Student: The target is a DUF2219 domain-containing protein from Rhodobacterales: MSTRSRALARSALALAAVALLSTGAAQAQDRIRLGYGRLFVNDSLAQSEDRWQTGGITASRVWGYGFDGALPGRAGDLLELRTHGRAIAPASLHRLDPDDRLYAGVLSAGLHTHFQRRGAEVALGGDLVFTGPRTGIDQVQTAVHDLMGIRPPSSEILDAQIGNGVHPTLVAEIGSTRALGAAGRLRPFAELRWGDETLARAGLDLTLGGFGADALMVREPVTGQRYEVIGAAEPGFSAVFGADIAQVADSVYLPDDRGPDLHASRSRLRAGLHWQGERRSLYYGITRLGREFEGQGEPQLVGAARVSWEF

The starting design is a 70-residue minibinder: SRLKYLIKLGNVIDKFFDDLQGVMYKALIDPRSKSLEDYIKLGQEAIQTFADLLKGVADVRAEFRREAAQ

Predicted complex (target, then binder):
């Protein structure tokens, strides 16, 4: 199947997924806003580095007909608008290294639904993923570096970046939360992605404490750290741990004809701490990302942070 | 100080995501009330959110450089 034929097939399936999600939007009752969440990730939160999966933000807003601590049974009743932006960078921002990955600016926006059937928790949706200089991510990073007194990316790096593109992307996750005693929860899960990257992933999350109990949680795409979008945690501390492994068939960020080849097996190990006060909450997590491209000499640590404030 | 401008830049980025999510909500969650003209206007709004991001980033950077030069 040619590259154009694969792109057309992917686009048709992405449109079909969006159409299926949109059937819920045609209902007579208006949805109400049920929640908002976001997670900031950056490798400088865990290491003194500015490379590879170097930084990003994911934000979610959710509408539905109510939330009582459990996902609805019908796909489309609970709808999440998800936006994401990030930079992917080589280790040197000043000279091209043929053995290192290319710079990529990434923005995406999409629609996802969350539902459950017999304890199977399903998230299903689609994103439009924009790549390249037209995303403006390189301009944002240049401004951040300038404001911090750091030399911005060179024209040599930016001229070689992953080009402009629009990549319709399907995303699905299925998981099952199991109680572990009075204070713990264990959640095996599997994920499929088909679009800007094509991969299948399986993994496990463990939570000790109230974080995520009776909540709507969304998974940040780079680190696999989860953030609350509808939360109900009791005051206190929680610890989270997780691991997953993916098989990656292709990536627009590691193309066959430029830069290093993708590494087909990706791993993530994560840990995090959550504090819930009466009107505030804080989250800090660290994820160890395994190799993503051939010749990558070491794993990467990426930090994650969220501060929530409620009056 | 540098923190002032980092906060301003964060606000520009936050506004971009809020505005884009607003356009997406109108386009995807309530489609029955919309004509073709309405969808064209929503597309223009989406393009404008990208333009506003780039302008806002450039403005914060320029303001910082002017004050740093004093």
């Amino acid at each position: 199947m040619s590259t154009r034929s694969r792109a057309l097939a992917r686009s048709a399936l992405a449109l079909a997924a969006v159409a299926l999600l949109s059937t819920g939007a045609a209902q007579a009752q208006d949805r109400i806003r049920l929640g908002y969440g976001r997670l900031f990730v950056n490798d400088s939160l865990a290491q003194s580095e500015d490379r590879w999966q170097t930084g990003g933000i994911t934000a979610s807003r959710v509408w539905g007909y109510g939330f009582d601590g459990a996902l609805p049974g019908r796909a489309g009743d609970l709808l999440e608008l998800r936006t994401h932006g990030r930079a992917i960078a080589p280790a040197s921002l000043h000279r091209l290294d043929p053995d290192d990955r290319l710079y990529a600016g990434v923005l995406s926006a999409g629609l996802h639904t969350h539902f459950q059937r017999r304890g199977a928790e399903v998230a299903l949706g689609g994103d439009l993923v924009f790549t390249g200089p037209r995303t403006g991510i390189d301009q944002v990073q240049t401004a951040v570096h300038d404001l911090m007194g750091i030399r911005p990316p060179s024209s040599e790096i930016l001229d070689a970046q992953i080009g402009n593109g629009v990549h319709p992307t399907l995303v699905a996750e299925i998981g099952s939360t199991r109680a572990l005693g009075a204070a713990g929860r264990l959640r095996p899960f599997a994920e499929l992605r088909w679009g800007d990257e094509t991969l299948a992933r399986a993994g496990l999350d463990l939570t000790l404490g109230g974080f995520g109990a009776d909540a709507l949680m969304v998974r940040e795409p780079v680190t696999g750290q989860r953030y609350e979008v509808i939360g109900a945690a009791e005051p206190g501390f929680s610890a989270v741990f997780g691991a997953d492994i993916a098989q990656v068939a292709d990536s627009v960020y590691l193309p066959d004809d430029r830069g290093p080849d993708l590494h087909a097996s990706r791993s993530r190990l994560r840990a995090g701490l959550h504090w819930q006060g009466e009107r505030r909450s804080l989250y800090y997590g660290i994820t160890r990302l395994g190799r993503e491209f051939e010749g990558q000499g070491e794993p990467q640590l990426v930090g994650a942070a969220r501060v929530s404030w409620e009056f | 100080s540098r923190l002032k401008y980092l906060i301003k830049l964060g606000n520009v980025i936050d506004k971009f995501f809020d505005d884009l999510q607003g356009v997406m909500y109108k386009a995807l969650i309530d489609p029955r009330s919309k004509s073709l003209e309405d969808y064209i206007k929503l597309g223009q709004e989406a393009i404008q959110t990208f333009a506003d991001l780039l302008k806002g980033v450039a403005d914060v950077r320029a303001e910082f450089r002017r004050e740093a030069a004093q």

How does it sit on the target?

Tutor: It uses two helices. The first runs from the target's helical patch at Val144, Leu147 and Met148 across strands bearing Arg38, Arg61, Trp63 and Leu81. The second meets target Leu107, Gln139, Asp146 and Leu147. All the structures and outcomes we discuss are computed, not measured.

Student: Binder Phe64, in the second helix, rests on target Leu147. Does Phe64Leu do anything to binding at all?

Tutor: Yes, it is predicted to weaken it, so Phe64 stays. The mutant cannot be placed reliably on the target, leaving no contacts to interpret. Leucine may be too small to stand in for the ring.

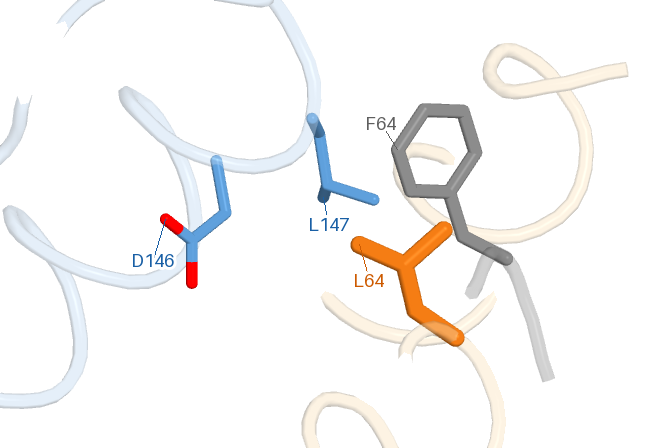
Phe64Leu near target Asp146 and Leu147, with the old side chain gray, the new one orange and target residues blue. In every panel, a dashed line is a polar contact in that particular model; the description keeps to bonds found in a majority of the models.

Student: The binder's own Arg61, in the same helix, forms a salt bridge with target Asp146. If we make Arg61Glu, do we lose affinity?

Tutor: No, predicted affinity is kept, though without a gain the replacement is not carried forward. Glutamate lies against target Ala143 and Asp146 despite the like charge, which suggests this bridge is dispensable.

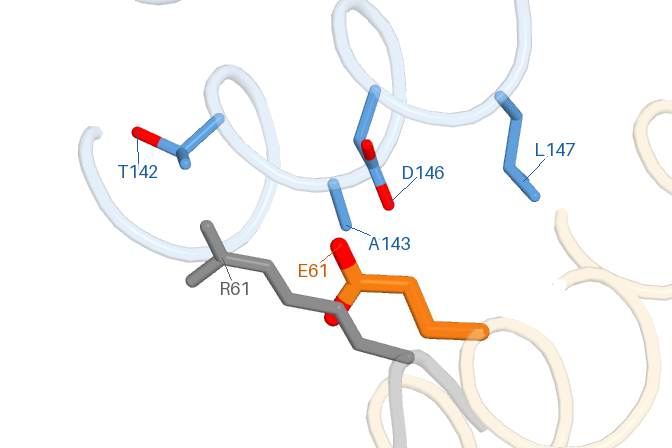
Binder Arg61Glu beside target Thr142, Ala143, Asp146 and Leu147.

Student: In the binder's first helix, Leu6 touches target Leu147 and Met148, and Phe17 touches target Ile57, Thr83 and His84. Is Leu6Glu+Phe17Gln likely to strengthen binding?

Tutor: Yes, that is the prediction, and this becomes the best design so far. Glu6 only grazes target Leu147, and Gln17 brushes strand residues including target Arg38 and Thr83. Binder Ile29 gains contact with target Trp63 and Leu111. Removing a bulky ring may let the helix settle differently, but neither replacement can be credited alone.

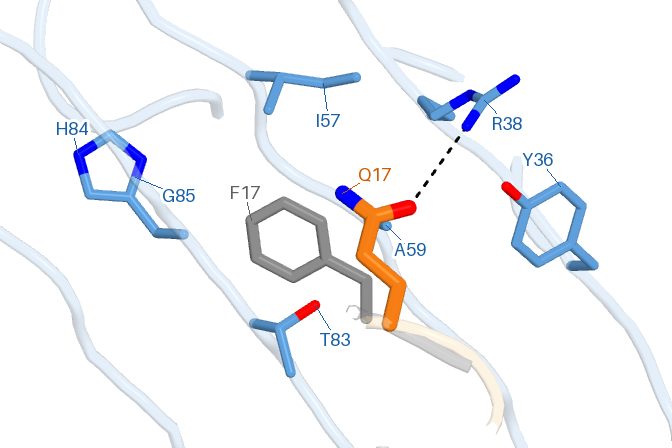
Phe17Gln among target Tyr36, Arg38, Ile57, Ala59, Thr83 and His84.

Student: Further along that helix, binder Tyr25 leans on target Trp63. How should Tyr25Met rank against the best design so far?

Tutor: Far below it in predicted binding, with no dependable bound arrangement. Methionine is hydrophobic, but it may lack the flat surface needed against tryptophan.

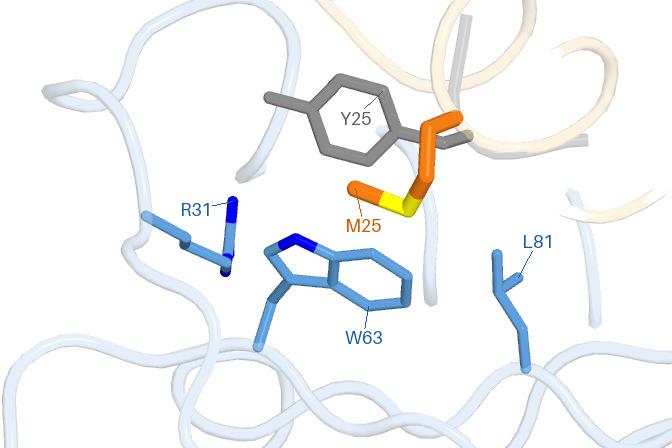
Tyr25Met laid onto the earlier design's pose, with target Arg31, Trp63 and Leu81.

Student: Binder Gln17 only skims the strands, while Tyr25 meets target Trp63. Does Gln17Leu+Tyr25His affect binding?

Tutor: Yes, it greatly weakens predicted binding, and the binder's placement becomes uncertain. Losing tyrosine again is a plausible cause, although Leu17 could contribute.

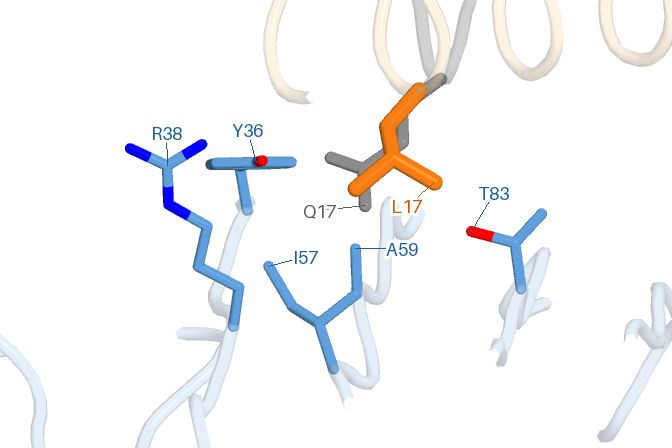
Gln17Leu with target Tyr36, Arg38, Ile57, Ala59 and Thr83.

Student: Binder Met24 reaches from the first helix to target Leu81, Ala109 and Gly110. If we make Met24Ser, do we lose affinity?

Tutor: Yes, computed affinity falls. Of those partners, serine keeps only Leu81. This nonpolar stretch of strand probably needs a longer, greasier side chain to cover it.

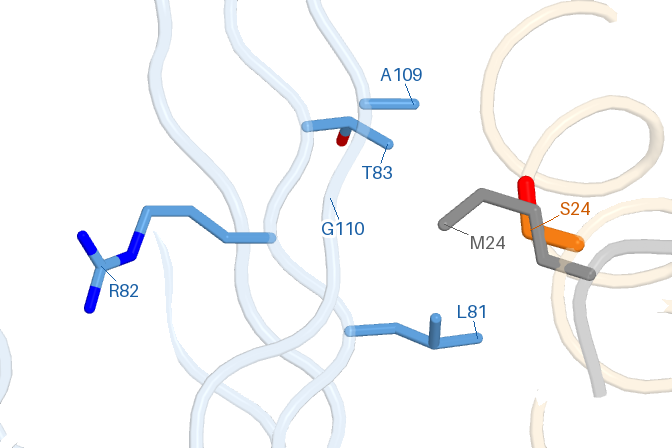
Met24Ser facing target Leu81, Thr83, Ala109 and Gly110.

Student: Binder Asp14, also in the first helix, makes a salt bridge with target Arg38. Is Asp14Asn likely to strengthen binding?

Tutor: Yes, it is expected to, and it joins Leu6Glu+Phe17Gln in the best design so far. Asparagine holds Arg38 through a hydrogen bond. Binder Gln21 loses its hydrogen bond to target Arg61 but gains one to the backbone of target Leu81, a residue that binder Leu28 now touches too. The benefit may come from these adjustments along the helix.

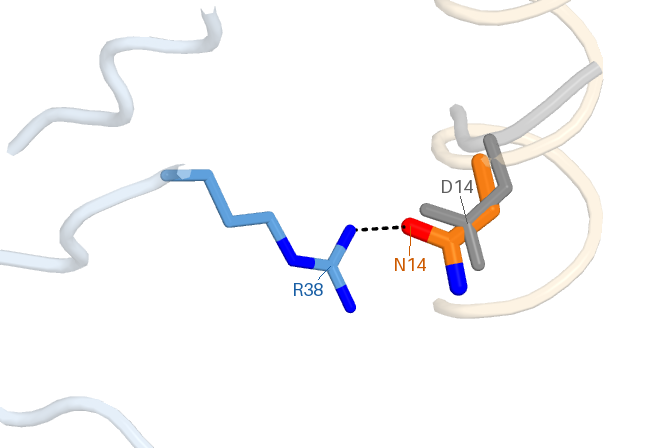
Asp14Asn beside target Arg38.

Student: Earlier in that helix, binder Leu9 sits against target Val144 and Leu147. Where should Leu9Glu rank?

Tutor: Far below the best design so far, by prediction, and no trustworthy complex emerges. Pressing a carboxylate against nonpolar side chains would probably strip away its water and offer nothing in return.

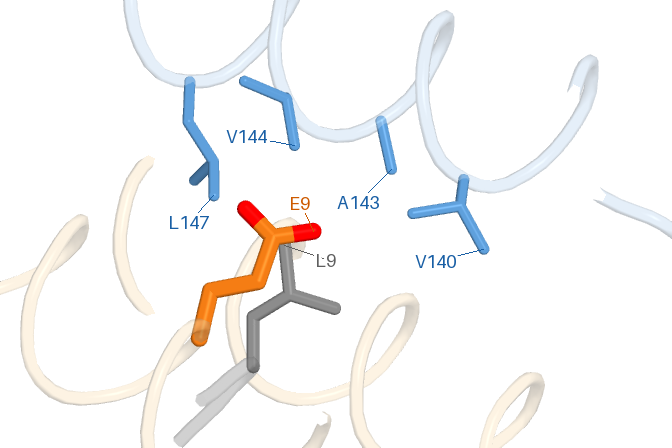
Leu9Glu near target Val140, Ala143, Val144 and Leu147.

Student: Back at binder Tyr25, against target Trp63, does Tyr25Gln do anything to binding?

Tutor: Yes, modelled binding weakens sharply, again without a reliable placement. Neither polar glutamine nor nonpolar methionine substitutes for tyrosine, which points to its large aromatic side chain.

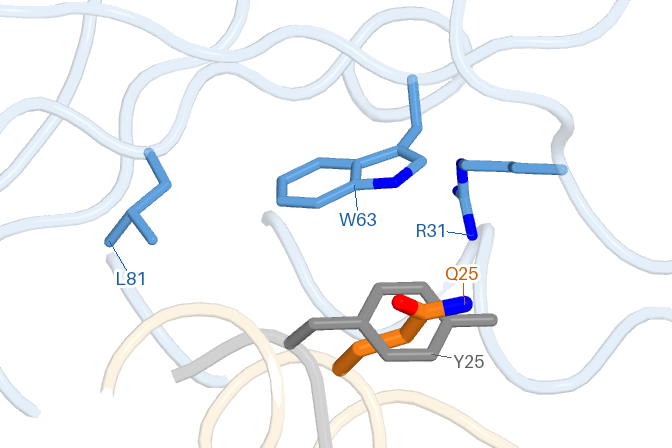
Tyr25Gln with target Arg31, Trp63 and Leu81.

Student: Binder Asp18, in the first helix, forms a salt bridge with target Arg61. Do we lose affinity with Asp18Asn?

Tutor: Yes, predicted affinity falls. The bridge becomes a hydrogen bond and some packing changes elsewhere, but the contacts do not settle the cause. The same chemical swap helps at binder position 14, so each site needs its own judgment.

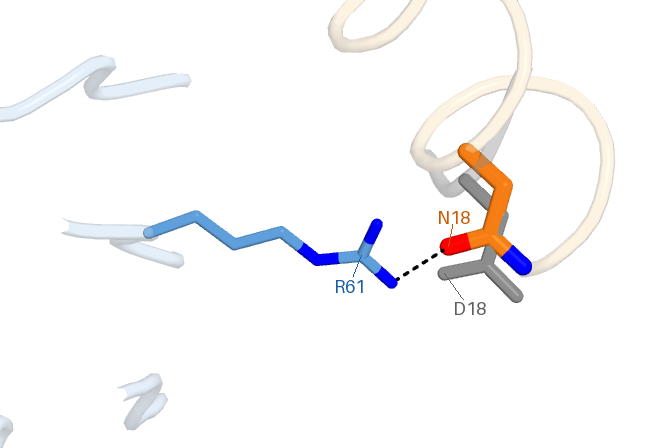
Asp18Asn beside target Arg61.

Student: In the second helix, binder Phe50 lies on target Leu107. Is Phe50His likely to strengthen binding?

Tutor: Yes, the prediction improves, and the best design so far now includes His50. It nestles against target Thr135 and hydrogen-bonds to its backbone, while binder Leu54 regains contact with target Gly136. Histidine probably suits this spot by offering a ring that can also satisfy a polar backbone group.

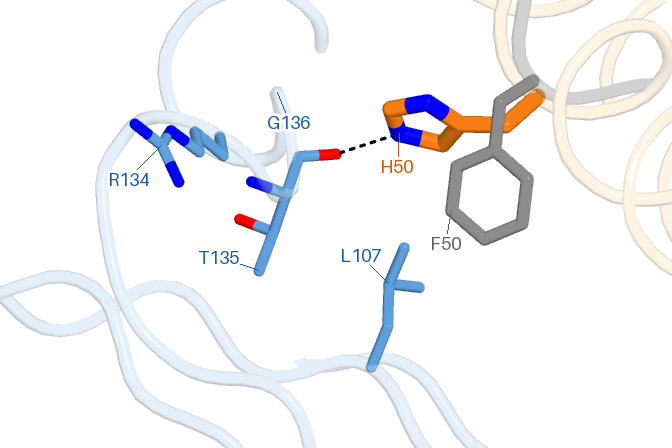
Phe50His near target Leu107, Arg134, Thr135 and Gly136.

Student: Binder Asn14 hydrogen-bonds to target Arg38. How should Asn14Met rank against the best design so far?

Tutor: Level with it in predicted binding, so Asn14 stays. Methionine lies against Arg38, and that packing may make up for the lost hydrogen bond.

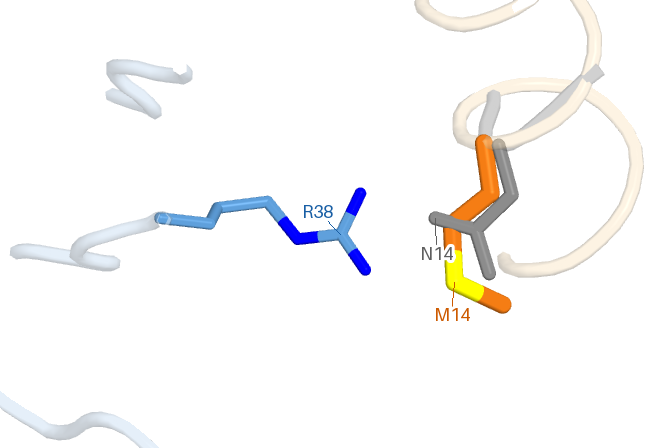
Asn14Met beside target Arg38.

Student: Binder Met24 now covers target Leu81, Thr83, Ala109 and Gly110, and Pro31, in the binder's loop, touches target Asp30. Does Met24Ile+Pro31Tyr change binding?

Tutor: Yes, it is predicted to weaken it greatly. The binder shifts and its hydrogen bonds rearrange, with Ile24 keeping only target Leu81 and Tyr31 meeting target Ala26. The lost coverage resembles Met24Ser, but the two replacements cannot be separated here.

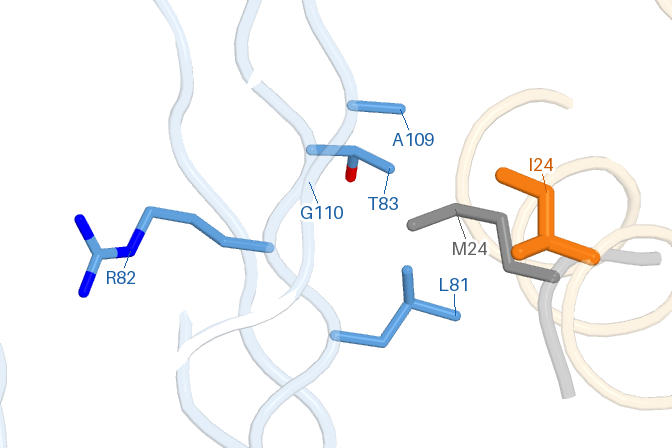
Met24Ile facing target Leu81, Thr83, Ala109 and Gly110.

Student: Binder Asp18 still pairs with target Arg61. If we make Asp18Tyr, do we lose affinity?

Tutor: Yes, computed affinity falls steeply. Tyrosine rests against that arginine without a salt bridge. Binder Gln21 gains hydrogen bonds, but it, Met24 and Ile29 each lose some packing. The rigid ring may disturb how the helix lies on the strands.

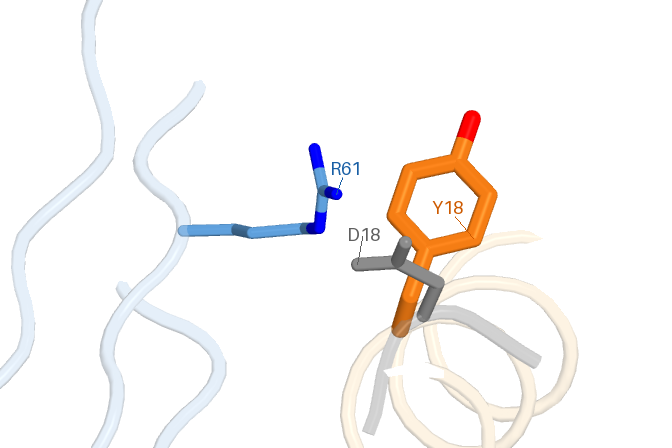
Asp18Tyr beside target Arg61.

Student: Binder Tyr5, in the first helix, touches target Leu147, and binder Val57, in the second, touches target Val140. Is Tyr5Phe+Val57Asn likely to strengthen binding?

Tutor: No, predicted binding is far weaker, and how the mutant sits is unresolved. Polar asparagine may suit Val140 poorly, though the missing tyrosine hydroxyl could also matter.

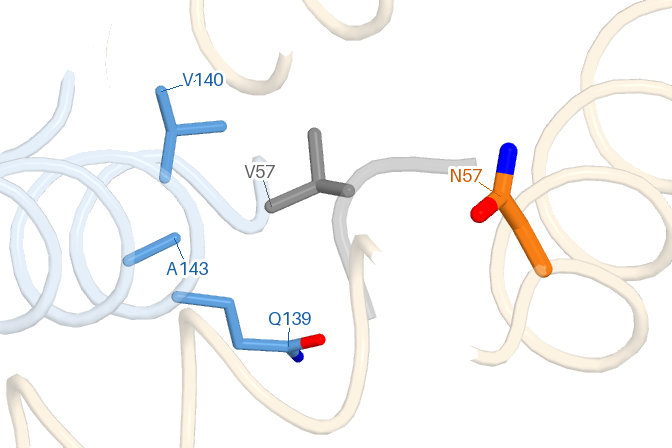
Val57Asn laid onto the earlier design's pose, with target Gln139, Val140 and Ala143.

Student: Binder Phe64 now contacts target Asp146 and Leu147. Where should Phe64Tyr rank?

Tutor: Level with the best design so far in modelled binding, so Phe64 remains. Tyrosine keeps both contacts. Given the loss with leucine, the aromatic ring seems to be what counts.

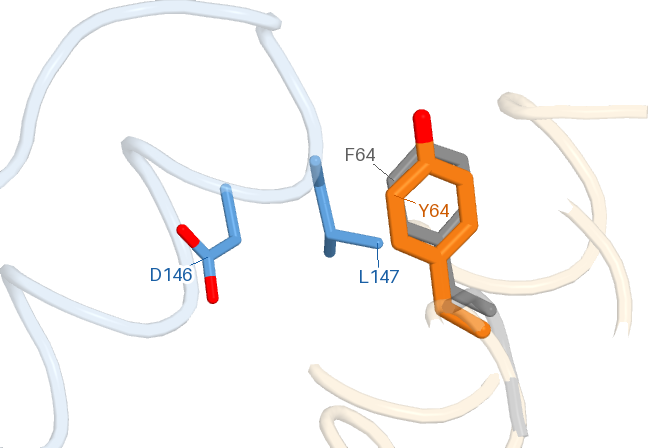
Phe64Tyr near target Asp146 and Leu147.

Student: Returning to binder Asp18 and its salt bridge with target Arg61, does Asp18Arg do anything to binding at all?

Tutor: Not really, it is predicted to be neutral, and Asp18 stays. Arg18 finds no lasting partner, while binder Gln17 gains contact with target Ala59. So the bridge appears not to be essential, and the contacts do not explain why arginine is tolerated when asparagine is not.

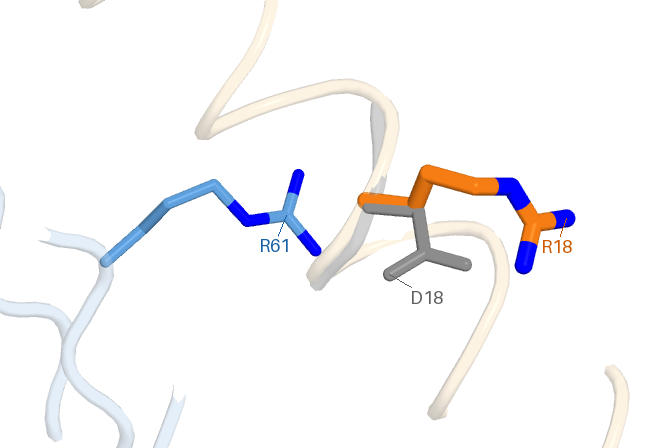
Asp18Arg beside target Arg61.

Student: Which design comes out best overall?

Tutor: The one carrying Leu6Glu+Asp14Asn+Phe17Gln+Phe50His, which has a confidently modelled interface and is predicted to bind far better than the start: SRLKYEIKLGNVINKFQDDLQGVMYKALIDPRSKSLEDYIKLGQEAIQTHADLLKGVADVRAEFRREAAQ

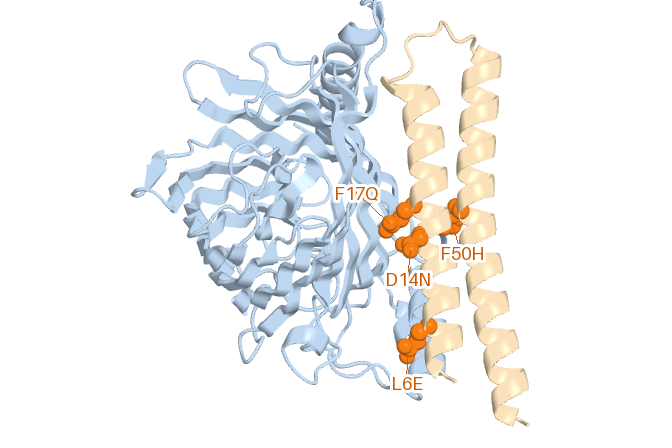
The whole final complex, with the target pale blue, the binder pale orange and side chains that differ from the start as orange spheres.

Student: What does this target want from a binder, then?

Tutor: The predictions favor hydrophobic coverage of two areas. On the target's strands, that means binder Tyr25 against Trp63 and a long side chain, binder Met24, across Leu81, Ala109 and Gly110. On the target's helix around Leu147, it means nonpolar Leu9 and an aromatic residue at 64 in the binder. Binder Tyr5 and Val57 are worth keeping too, though they are only assessed together.

Polar groups are favored elsewhere on the binder: histidine at 50 for the backbone of target Thr135, and Glu6 with Gln17 as a pair, the glutamine ending up hydrogen-bonded to target Arg38. Facing that same arginine, binder position 14 does well uncharged, as asparagine or methionine.

The predictions argue against charging binder position 9, shortening 24, giving up the rings at 25 or 64, or putting asparagine or tyrosine at 18. Charge reversal is tolerated at binder position 18 or 61, so preserving the packing appears to matter more than preserving either salt bridge.